# Substitutions in a nanobody against ribosome-binding factor A

This site on ribosome-binding factor A from Betaproteobacteria mixes polar and oily surface. Its strands expose threonines, acidic side chains and a phenylalanine, while nearby helices add glutamines, charged groups and hydrophobic residues. A binder has to cover the nonpolar parts and compensate any polar group it takes out of water.

Target sequence: MPKNFTRSDRIAQQLQRDLAELIRAELDHPKASLITITDVEVTRDYSHAKVFYTFLGTAEEAEAIAAKLEAAKGYLRSELARGFKLFKMPELHFHYDHSVEQGMHLDSLIAEAGRLPKAPDEEA

Starting nanobody: QVQLQESGGGLVQAGGSLRLSCKASGIDLEDYAVTWYRQAPGKERELVALITSTGTSNTVDSVKGRFTISRDNVQNTVYLEMNNLKPEDTAVYYCNATRGSKRRKYWGQGTQVTVSS

Co-folded model of the target and the binder:
């Protein structure tokens, strides 16, 4: 292992697994199975979780999916809390993972081929 | 330094099968989501399949039931099993590794898949 896992890293991995299962099983949308949780980042104080996801449908369907996830985030948090032995369950914040669209564009490929370290905020 | 290397491409008859590999060095691929893309000549690059660091996978509708993505974290490798190949699957296939939207993306060099009738 090149580094120690922090407690927040372990929680993030567990949330990613559990949330993926919950969304597949519980979200009320016919295309919920096309949602993929690509990463979860948890703050050091465990108060917030950024949940990155992608959706393998149309852009219009993705808007509806985003609305469904937003509407369900309190329910999902409550269900996750039943399975976790945390003192506090983080608030969930869903963020669409635009890396899929970026990977489909030639300009993004040229930027990666040019190989300078990119600042974390280059896509925002 | 980080490298992703695709392999396993080649020429295959329609209906045939191939397994592509995306092997990483310089990173621990188990921490990354891995996405396969493909690009046919003169066309835009398109998504094919993805697998998350926790093993959840998904494929686009056009290859669903024919392509399977999997990971072997011991070998630091992600696979794309392609069955019942069709001429329209002909493309250069690329793997990409990402971790969160703020992280740097790593790309392989691509492997050619050619499906003849």
């Amino acid at each position: 292992m090149p580094k120690n896992f922090t407690r927040s890293d372990r929680i993030a991995q567990q949330l990613q697994r559990d949330l993926a299962e919950l969304i597949r099983a519980e979200l009320d949308h016919p295309k919920a199975s096309l949602i993929t949780i690509t990463d979860v980042e948890v703050t050091r104080d465990y108060s917030h979780a950024k949940v990155f996801y992608t959706f393998l449908g149309t852009a219009e369907e993705a808007e509806a999916i985003a609305a469904k996830l937003e509407a369900a985030k309190g329910y999902l948090r409550s269900e996750l809390a039943r399975g976790f032995k945390l003192f506090k369950m983080p608030e969930l914040h869903f963020h669409y993972d635009h890396s899929v669209e970026q990977g489909m564009h030639l300009d993004s490929l040229i930027a990666e081929a040019g190989r300078l370290p990119k600042a974390p905020d280059e896509e925002a | 330094q980080v490298q992703l290397q695709e392999s396993g491409g080649g020429l295959v008859q329609a209906g045939g099968s191939l397994r592509l590999s995306c092997k990483a060095s310089g990173i621990d691929l188990e921490d990354y989501a891995v996405t396969w893309y493909r690009q046919a000549p003169g066309k835009e690059r398109e998504l094919v399949a993805l697998i998350t660091s926790t093993g959840t996978s998904n494929t686009v509708d056009s290859v669903k039931g024919r392509f399977t993505i999997s990971r072997d974290n011991v070998q630091n490798t992600v696979y794309l099993e392609m069955n019942n190949l069709k001429p329209e699957d002909t493309a250069v296939y690329y793997c990409n590794a990402t971790r969160g939207s703020k992280r740097r993306k790593y790309w392989g060099q691509g492997t050619q898949v050619t499906v003849s009738s």

Numbering runs sequentially along each chain and follows no antibody scheme. Every structure and outcome here is computed, with no experimental confirmation.

At the start, the binder's framework residues Tyr37, Arg45, Leu47 and Trp107 lie against the target helix carrying Val100, Gly103 and Met104. Of the three binding loops, CDR2 reaches target Thr36 and Gln16, and CDR3 reaches target Asp39 and Phe52. Each mutant is made from, and compared with, the parent sequence, meaning the best design so far.

## Mutant 1

What Thr52→Val + Ser101→Asp does, basically, is leave predicted binding about as it was. In CDR2, Val52 rests against target Thr38, which the threonine only grazes. In CDR3, Asp101 gives up the serine's contact with target Phe52, while binder Lys102 finds target Ser99 in a shifted pose. Gains and losses may cancel, and the parent sequence stays.

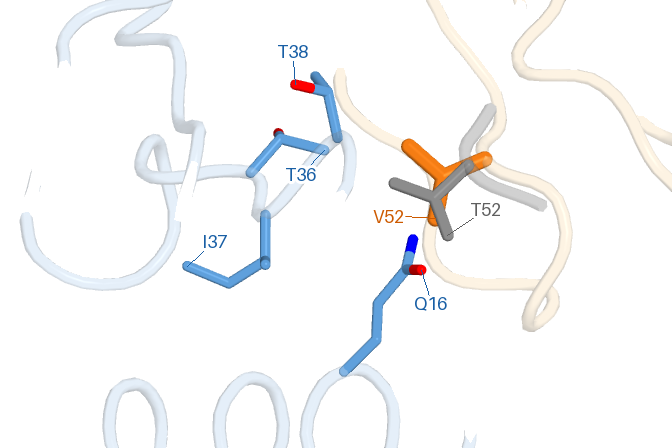
Thr52→Val beside target Gln16, Thr36, Ile37 and Thr38, with the old side chain gray, the new one orange and target residues blue. These views use one predicted model apiece and draw its polar contacts as dashes; the discussion ignores those that don't recur across predictions.

## Mutant 2

Adding Ser53→Tyr + Ser101→Leu to the binder should make predicted binding weaker. In the parent sequence, Ser53 of CDR2 brushes target Gln16 and Ser101 lies against target Phe52. The mutant cannot be placed reliably on the target and is dropped. Added bulk at either position is a possible cause, but there are no dependable contacts to check.

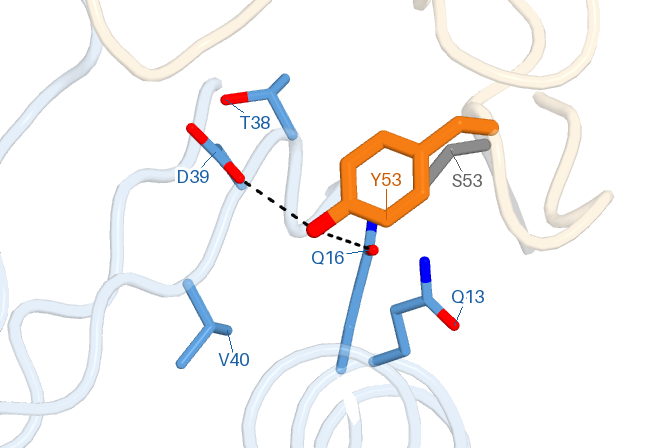
Ser53→Tyr near target Gln13, Gln16, Thr38 and Asp39.

## Mutant 3

Computed affinity following Asp31→Tyr + Gly100→Ala turns out much higher. In CDR1, Asp31 has no stable partner, whereas Tyr31 meets target Phe5. In CDR3, Ala100 keeps the backbone hydrogen bond to target Asp39 and adds packing against target Phe52. The pose shifts, bringing binder Leu47 onto target Met104, binder Thr98 onto target Ser99, and binder Lys102 into a salt bridge with target Glu41.

Covering two aromatic rings probably helps, and alanine may also stiffen the loop, though the two contributions cannot be separated here. This mutant becomes the parent sequence.

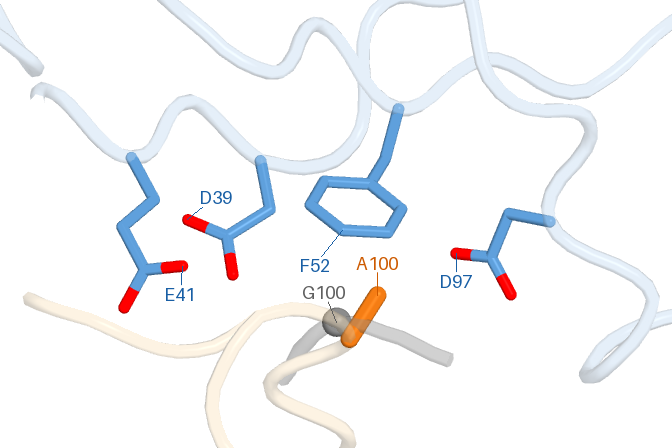
Gly100→Ala with target Asp39, Glu41, Phe52 and Asp97.

## Mutant 4

With Ile27→Leu + Thr52→Leu in place, the binder is predicted to bind far worse. Position 27 in CDR1 has no lasting contact either way. Leu52 presses on target Thr36 and Thr38, but binder Asn58 loses its hold on target Thr36 and Leu56, and binder Arg45 trades target Met104 for a salt bridge to target Asp107. Since valine appears tolerated at 52, the longer leucine may crowd this part of the interface. Neither substitution is kept.

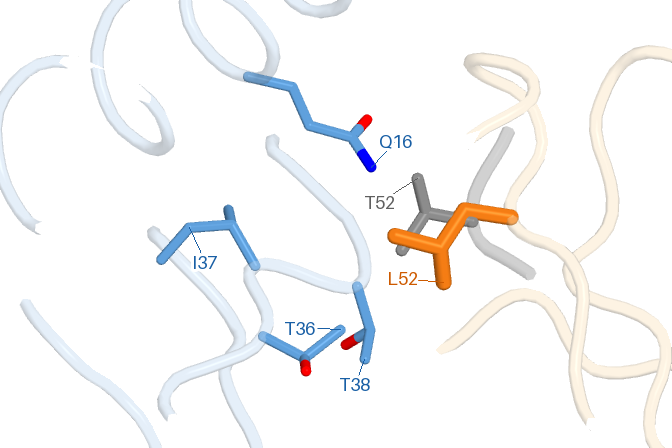
Thr52→Leu with target Gln16, Thr36, Ile37 and Thr38.

## Mutant 5

What Leu50→Tyr + Ser101→Asp does is sharply reduce predicted binding. In the parent sequence, Leu50 of CDR2 covers target Thr36. Ser101 now hydrogen bonds to target Asp39 through both backbone and side chain, and lies against target Glu41 and Phe52.

No trustworthy pose emerges, and the mutant is discarded. A carboxylate beside two acids could be repelled, perhaps more than in mutant 1 now that the loop engages them closely. The tyrosine may also contribute.

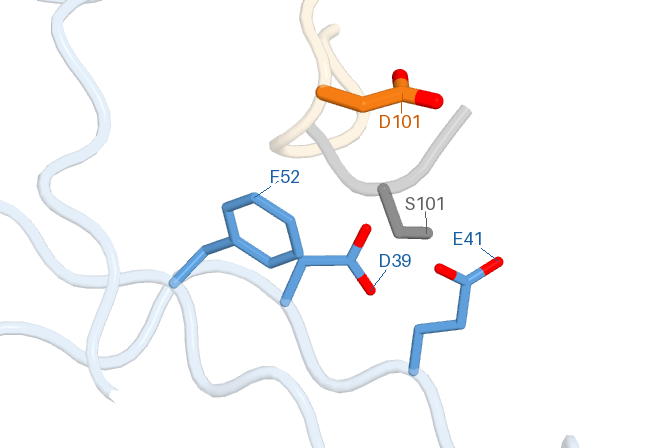
Ser101→Asp laid onto the earlier design's pose, with target Asp39, Glu41 and Phe52.

## Mutant 6

Adding Ile27→Met + Ser101→Lys is expected to make binding much weaker. Met27 only skims target Met1. Lys101 keeps the backbone bond to target Asp39 and gains a salt bridge to target Asp9, but the serine's side-chain hydrogen bond is gone. As the pose moves, binder Lys102 leaves target Glu41 and binder Thr98 leaves target Ser99. Complementary charge apparently cannot replace the close fit of CDR3, and the parent sequence stands.

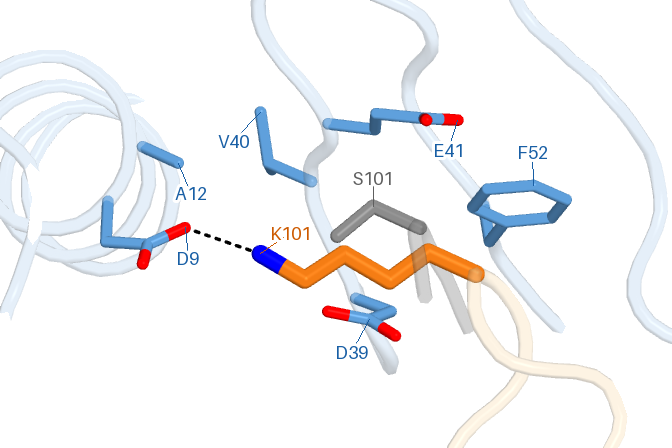
Ser101→Lys with target Asp9, Asp39, Glu41 and Phe52.

## Mutant 7

Modelled affinity following Ala33→Phe + Ser53→Gly turns out higher. Ala33 in CDR1 hardly reaches target Thr38, whereas Phe33 packs against target Thr38 and Val100. Gly53 gives up a hydrogen bond to target Gln16. In the adjusted pose, binder Asp28, Tyr31 and Leu50 gain contacts with target Phe5, Gln13 and Leu56, respectively. Binder Arg45 leaves target Met104, and binder Asn58 loses its bond to target Thr36.

The ring plausibly fills a gap while glycine lets CDR2 settle, but neither is tested alone. Both enter the parent sequence.

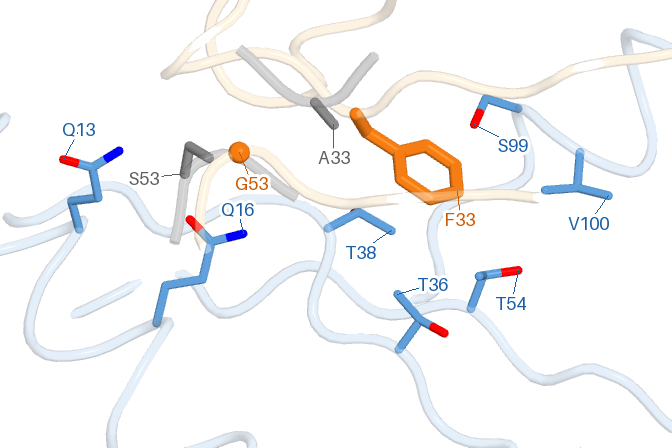
Ala33→Phe + Ser53→Gly with target Gln13, Gln16, Thr38 and Val100.

## Mutant 8

With Arg99→Leu + Lys102→Arg in CDR3, the binder is predicted to hold the target far less well. The parent sequence pairs Arg99 with target Asp9 and Lys102 with target Glu41. Leu99 finds no steady partner, and Arg102 switches to target Asp9 as the pose changes. Leaving target Glu41 without its salt bridge, as in mutant 6, may account for part of the loss. The pair is dropped.

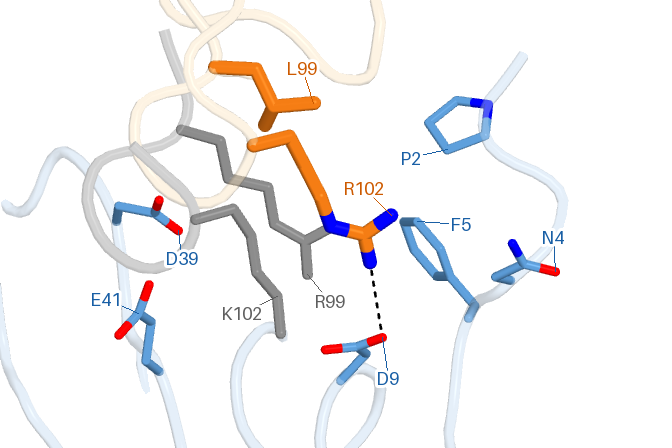
Arg99→Leu + Lys102→Arg with target Phe5, Asp9, Asp39 and Glu41.

## Mutant 9

What Tyr31→Ser + Ala100→Arg does, basically, is reduce computed binding. Ser31 keeps only a faint touch on target Phe5 and loses target Gln13. Arg100 lies against target Phe52 and Asp97 but lacks alanine's backbone bond to target Asp39. The binder shifts, shedding contacts made by its Asp28, Glu30 and Thr98. Arginine may be too large to leave the loop in place. The parent sequence is unchanged.

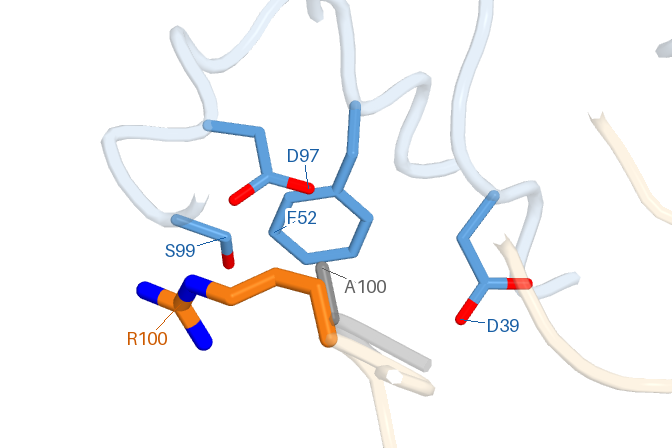
Ala100→Arg with target Asp39, Phe52, Asp97 and Ser99.

## Mutant 10

Adding Tyr31→Asn + Thr54→Val should make little difference to predicted binding. Asn31 replaces the ring's packing with a hydrogen bond to target Gln13, while binder Asp28 and Glu30 let go of target Phe5 and Gln13. In CDR2, Val54 touches target Gln13, Gln16 and Arg17 just as the similarly shaped threonine does, suggesting that the hydroxyl is dispensable. Neither substitution is carried forward.

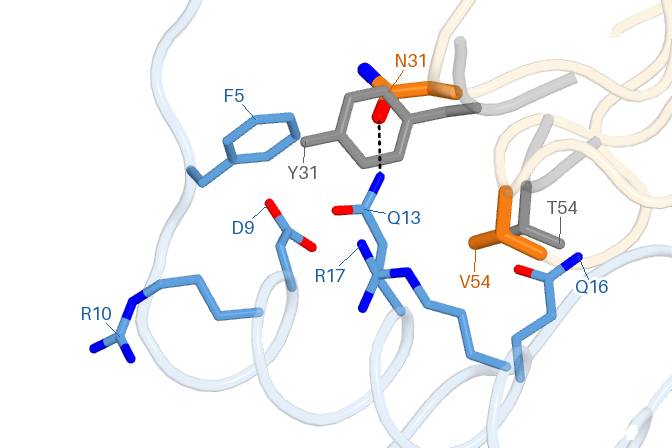
Tyr31→Asn + Thr54→Val with target Phe5, Gln13, Gln16 and Arg17.

## Mutant 11

Predicted affinity following Thr54→Val + Asn58→Asp turns out essentially unchanged. Val54 again preserves the threonine's contacts. Asp58, also in CDR2, draws back from target Leu56, and binder Asp28 slips off target Phe5. These contacts seem to matter little, and the parent sequence is retained.

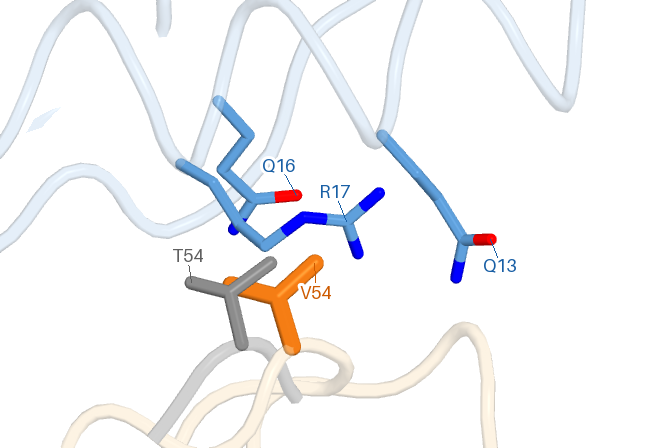
Thr54→Val with target Gln13, Gln16 and Arg17.

## Mutant 12

With Tyr31→Ser + Thr98→Val in place, the binder is expected to bind about as well as before. Ser31 has no stable contact, while Val98 in CDR3 keeps the threonine's packing against target Ser99. The contacts of binder Asp28 and Glu30 disappear, as does the bridge from binder Arg99 to target Asp9. Framework Arg45 and Leu47 gain target Leu106 and Leu56, perhaps in compensation.

The parent sequence stays. Tolerance of Ser31 here points to Arg100 as the likelier problem in mutant 9.

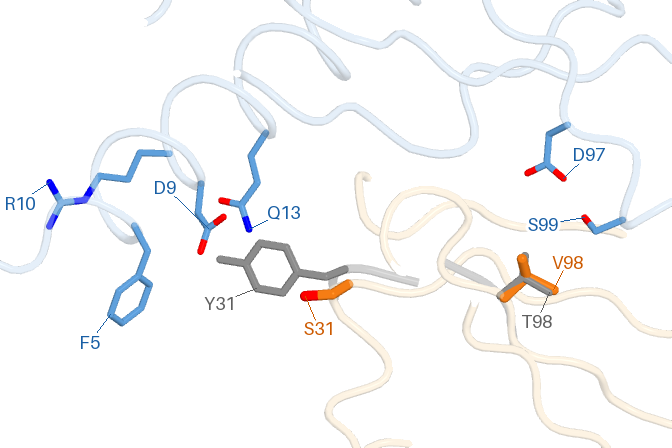
Tyr31→Ser + Thr98→Val with target Phe5, Gln13, Asp97 and Ser99.

## Mutant 13

What Thr56→Pro + Ser57→Leu does is leave modelled binding roughly where it was. Thr56 grazes target Ala20 and Arg24, and proline grazes only the former. Position 57 has no consistent contact before or after. Both CDR2 positions appear peripheral, although the pose moves, and the substitutions are not adopted.

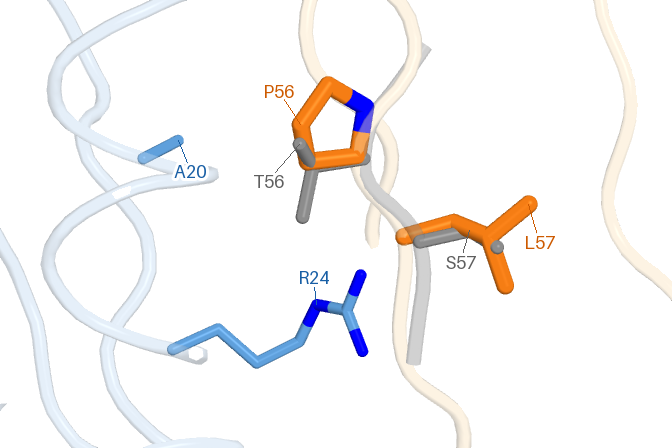
Thr56→Pro + Ser57→Leu near target Ala20 and Arg24.

## Mutant 14

Adding Ala100→Arg + Ser101→Asp is predicted to make binding far weaker. Arg100 forms a salt bridge with target Asp39 and still touches target Phe52, but both positions lose their backbone bonds to that aspartate, and Asp101 disengages altogether. CDR1 also loses contacts with target Phe5 and Gln13. New contacts from binder Arg45, Leu47 and Asn58 seemingly cannot offset the loosened CDR3. The mutant is set aside.

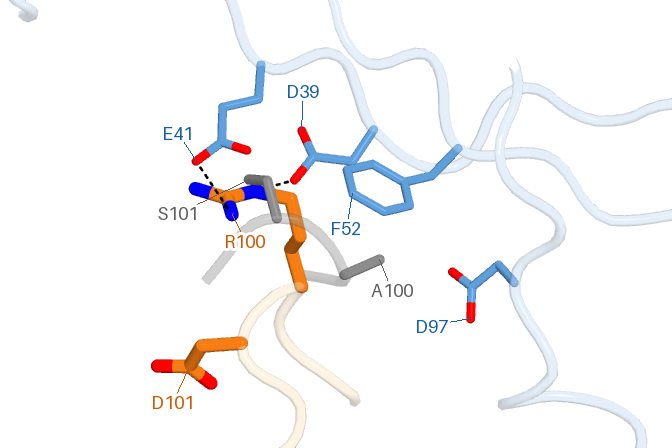
Ala100→Arg + Ser101→Asp with target Asp39, Glu41, Phe52 and Asp97.

## Mutant 15

Computed affinity following Tyr31→Val + Arg99→Lys turns out about the same. Val31 retains target Phe5 but not Gln13, and binder Asp28 and Glu30 lose their contacts. Lys99 forms a salt bridge with target Asp39 instead of Asp9. Unlike leucine, lysine keeps the positive charge, which may be enough where several acids are within reach. The parent sequence remains.

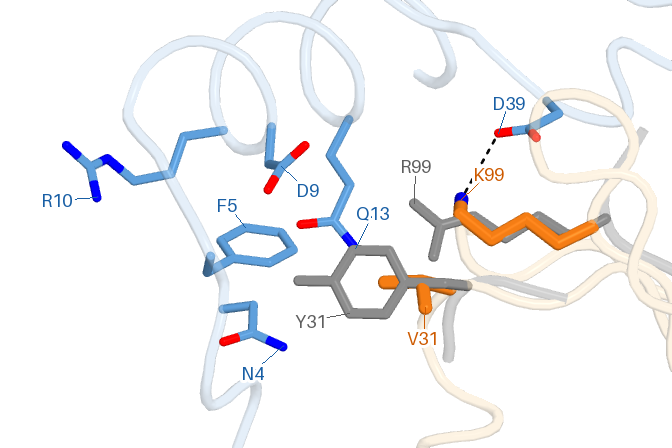
Tyr31→Val + Arg99→Lys with target Phe5, Asp9, Gln13 and Asp39.

## Mutant 16

With Phe33→Tyr + Leu50→Tyr in place, the binder is predicted to bind worse. Tyr33 keeps target Thr38 and hydrogen bonds to target Asp97, but leaves target Val100. Tyr50 bonds to target Thr36 and exchanges target Leu56 for target Thr54. Binder Arg45 and Asn58 regain earlier contacts, while binder Thr98 loses target Ser99. The added hydrogen bonds may not repay the lost hydrophobic packing, and the pair is not kept.

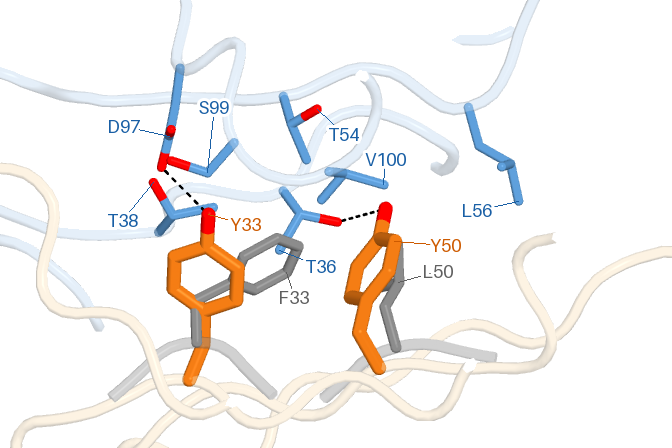
Phe33→Tyr + Leu50→Tyr with target Thr36, Thr38, Leu56, Asp97 and Val100.

## What the predictions favor

The best design is mutant 7, which carries Asp31→Tyr + Ala33→Phe + Ser53→Gly + Gly100→Ala. It is predicted to bind far better than the starting nanobody, and its interface is modelled with confidence.

Final sequence: QVQLQESGGGLVQAGGSLRLSCKASGIDLEYYFVTWYRQAPGKERELVALITGTGTSNTVDSVKGRFTISRDNVQNTVYLEMNNLKPEDTAVYYCNATRASKRRKYWGQGTQVTVSS

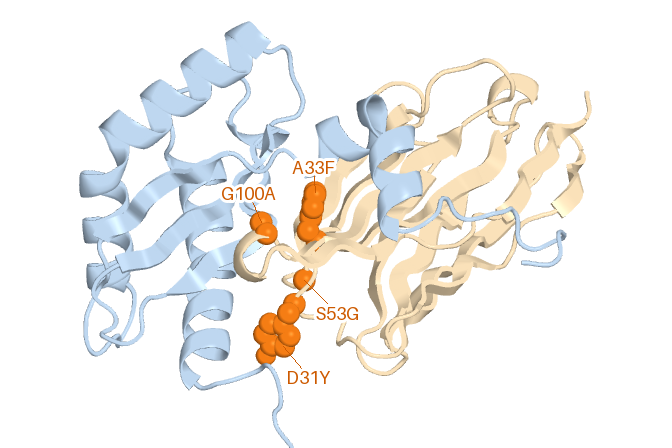
The final complex, with the target pale blue, the binder pale orange and side chains that differ from the start as orange spheres.

The predictions favor a CDR3 that fits closely against target Asp39, Glu41 and Phe52. Small residues, Ala100 and Ser101, supply hydrogen bonds and packing. They are flanked by positive charges: arginine or lysine at binder position 99, and Lys102 paired with target Glu41.

They also favor nonpolar side chains over the neighboring surface, with binder Phe33 on target Thr38 and Val100, and binder Leu50 on target Thr36 and Leu56. Framework Tyr37, Arg45, Leu47 and Trp107 hold the target helix from Ser99 to Asp107. Binder positions 31, 54, 56 to 58 and 98 appear more permissive.

Because substitutions come in pairs, individual blame is an inference. The predictions argue against bulk at binder positions 52, 53 and 100, large or charged residues at 101, loss of charge at 99, and tyrosines at 33 and 50 together. A new salt bridge or hydrogen bond seems a poor trade when it displaces CDR3 or uncovers hydrophobic surface.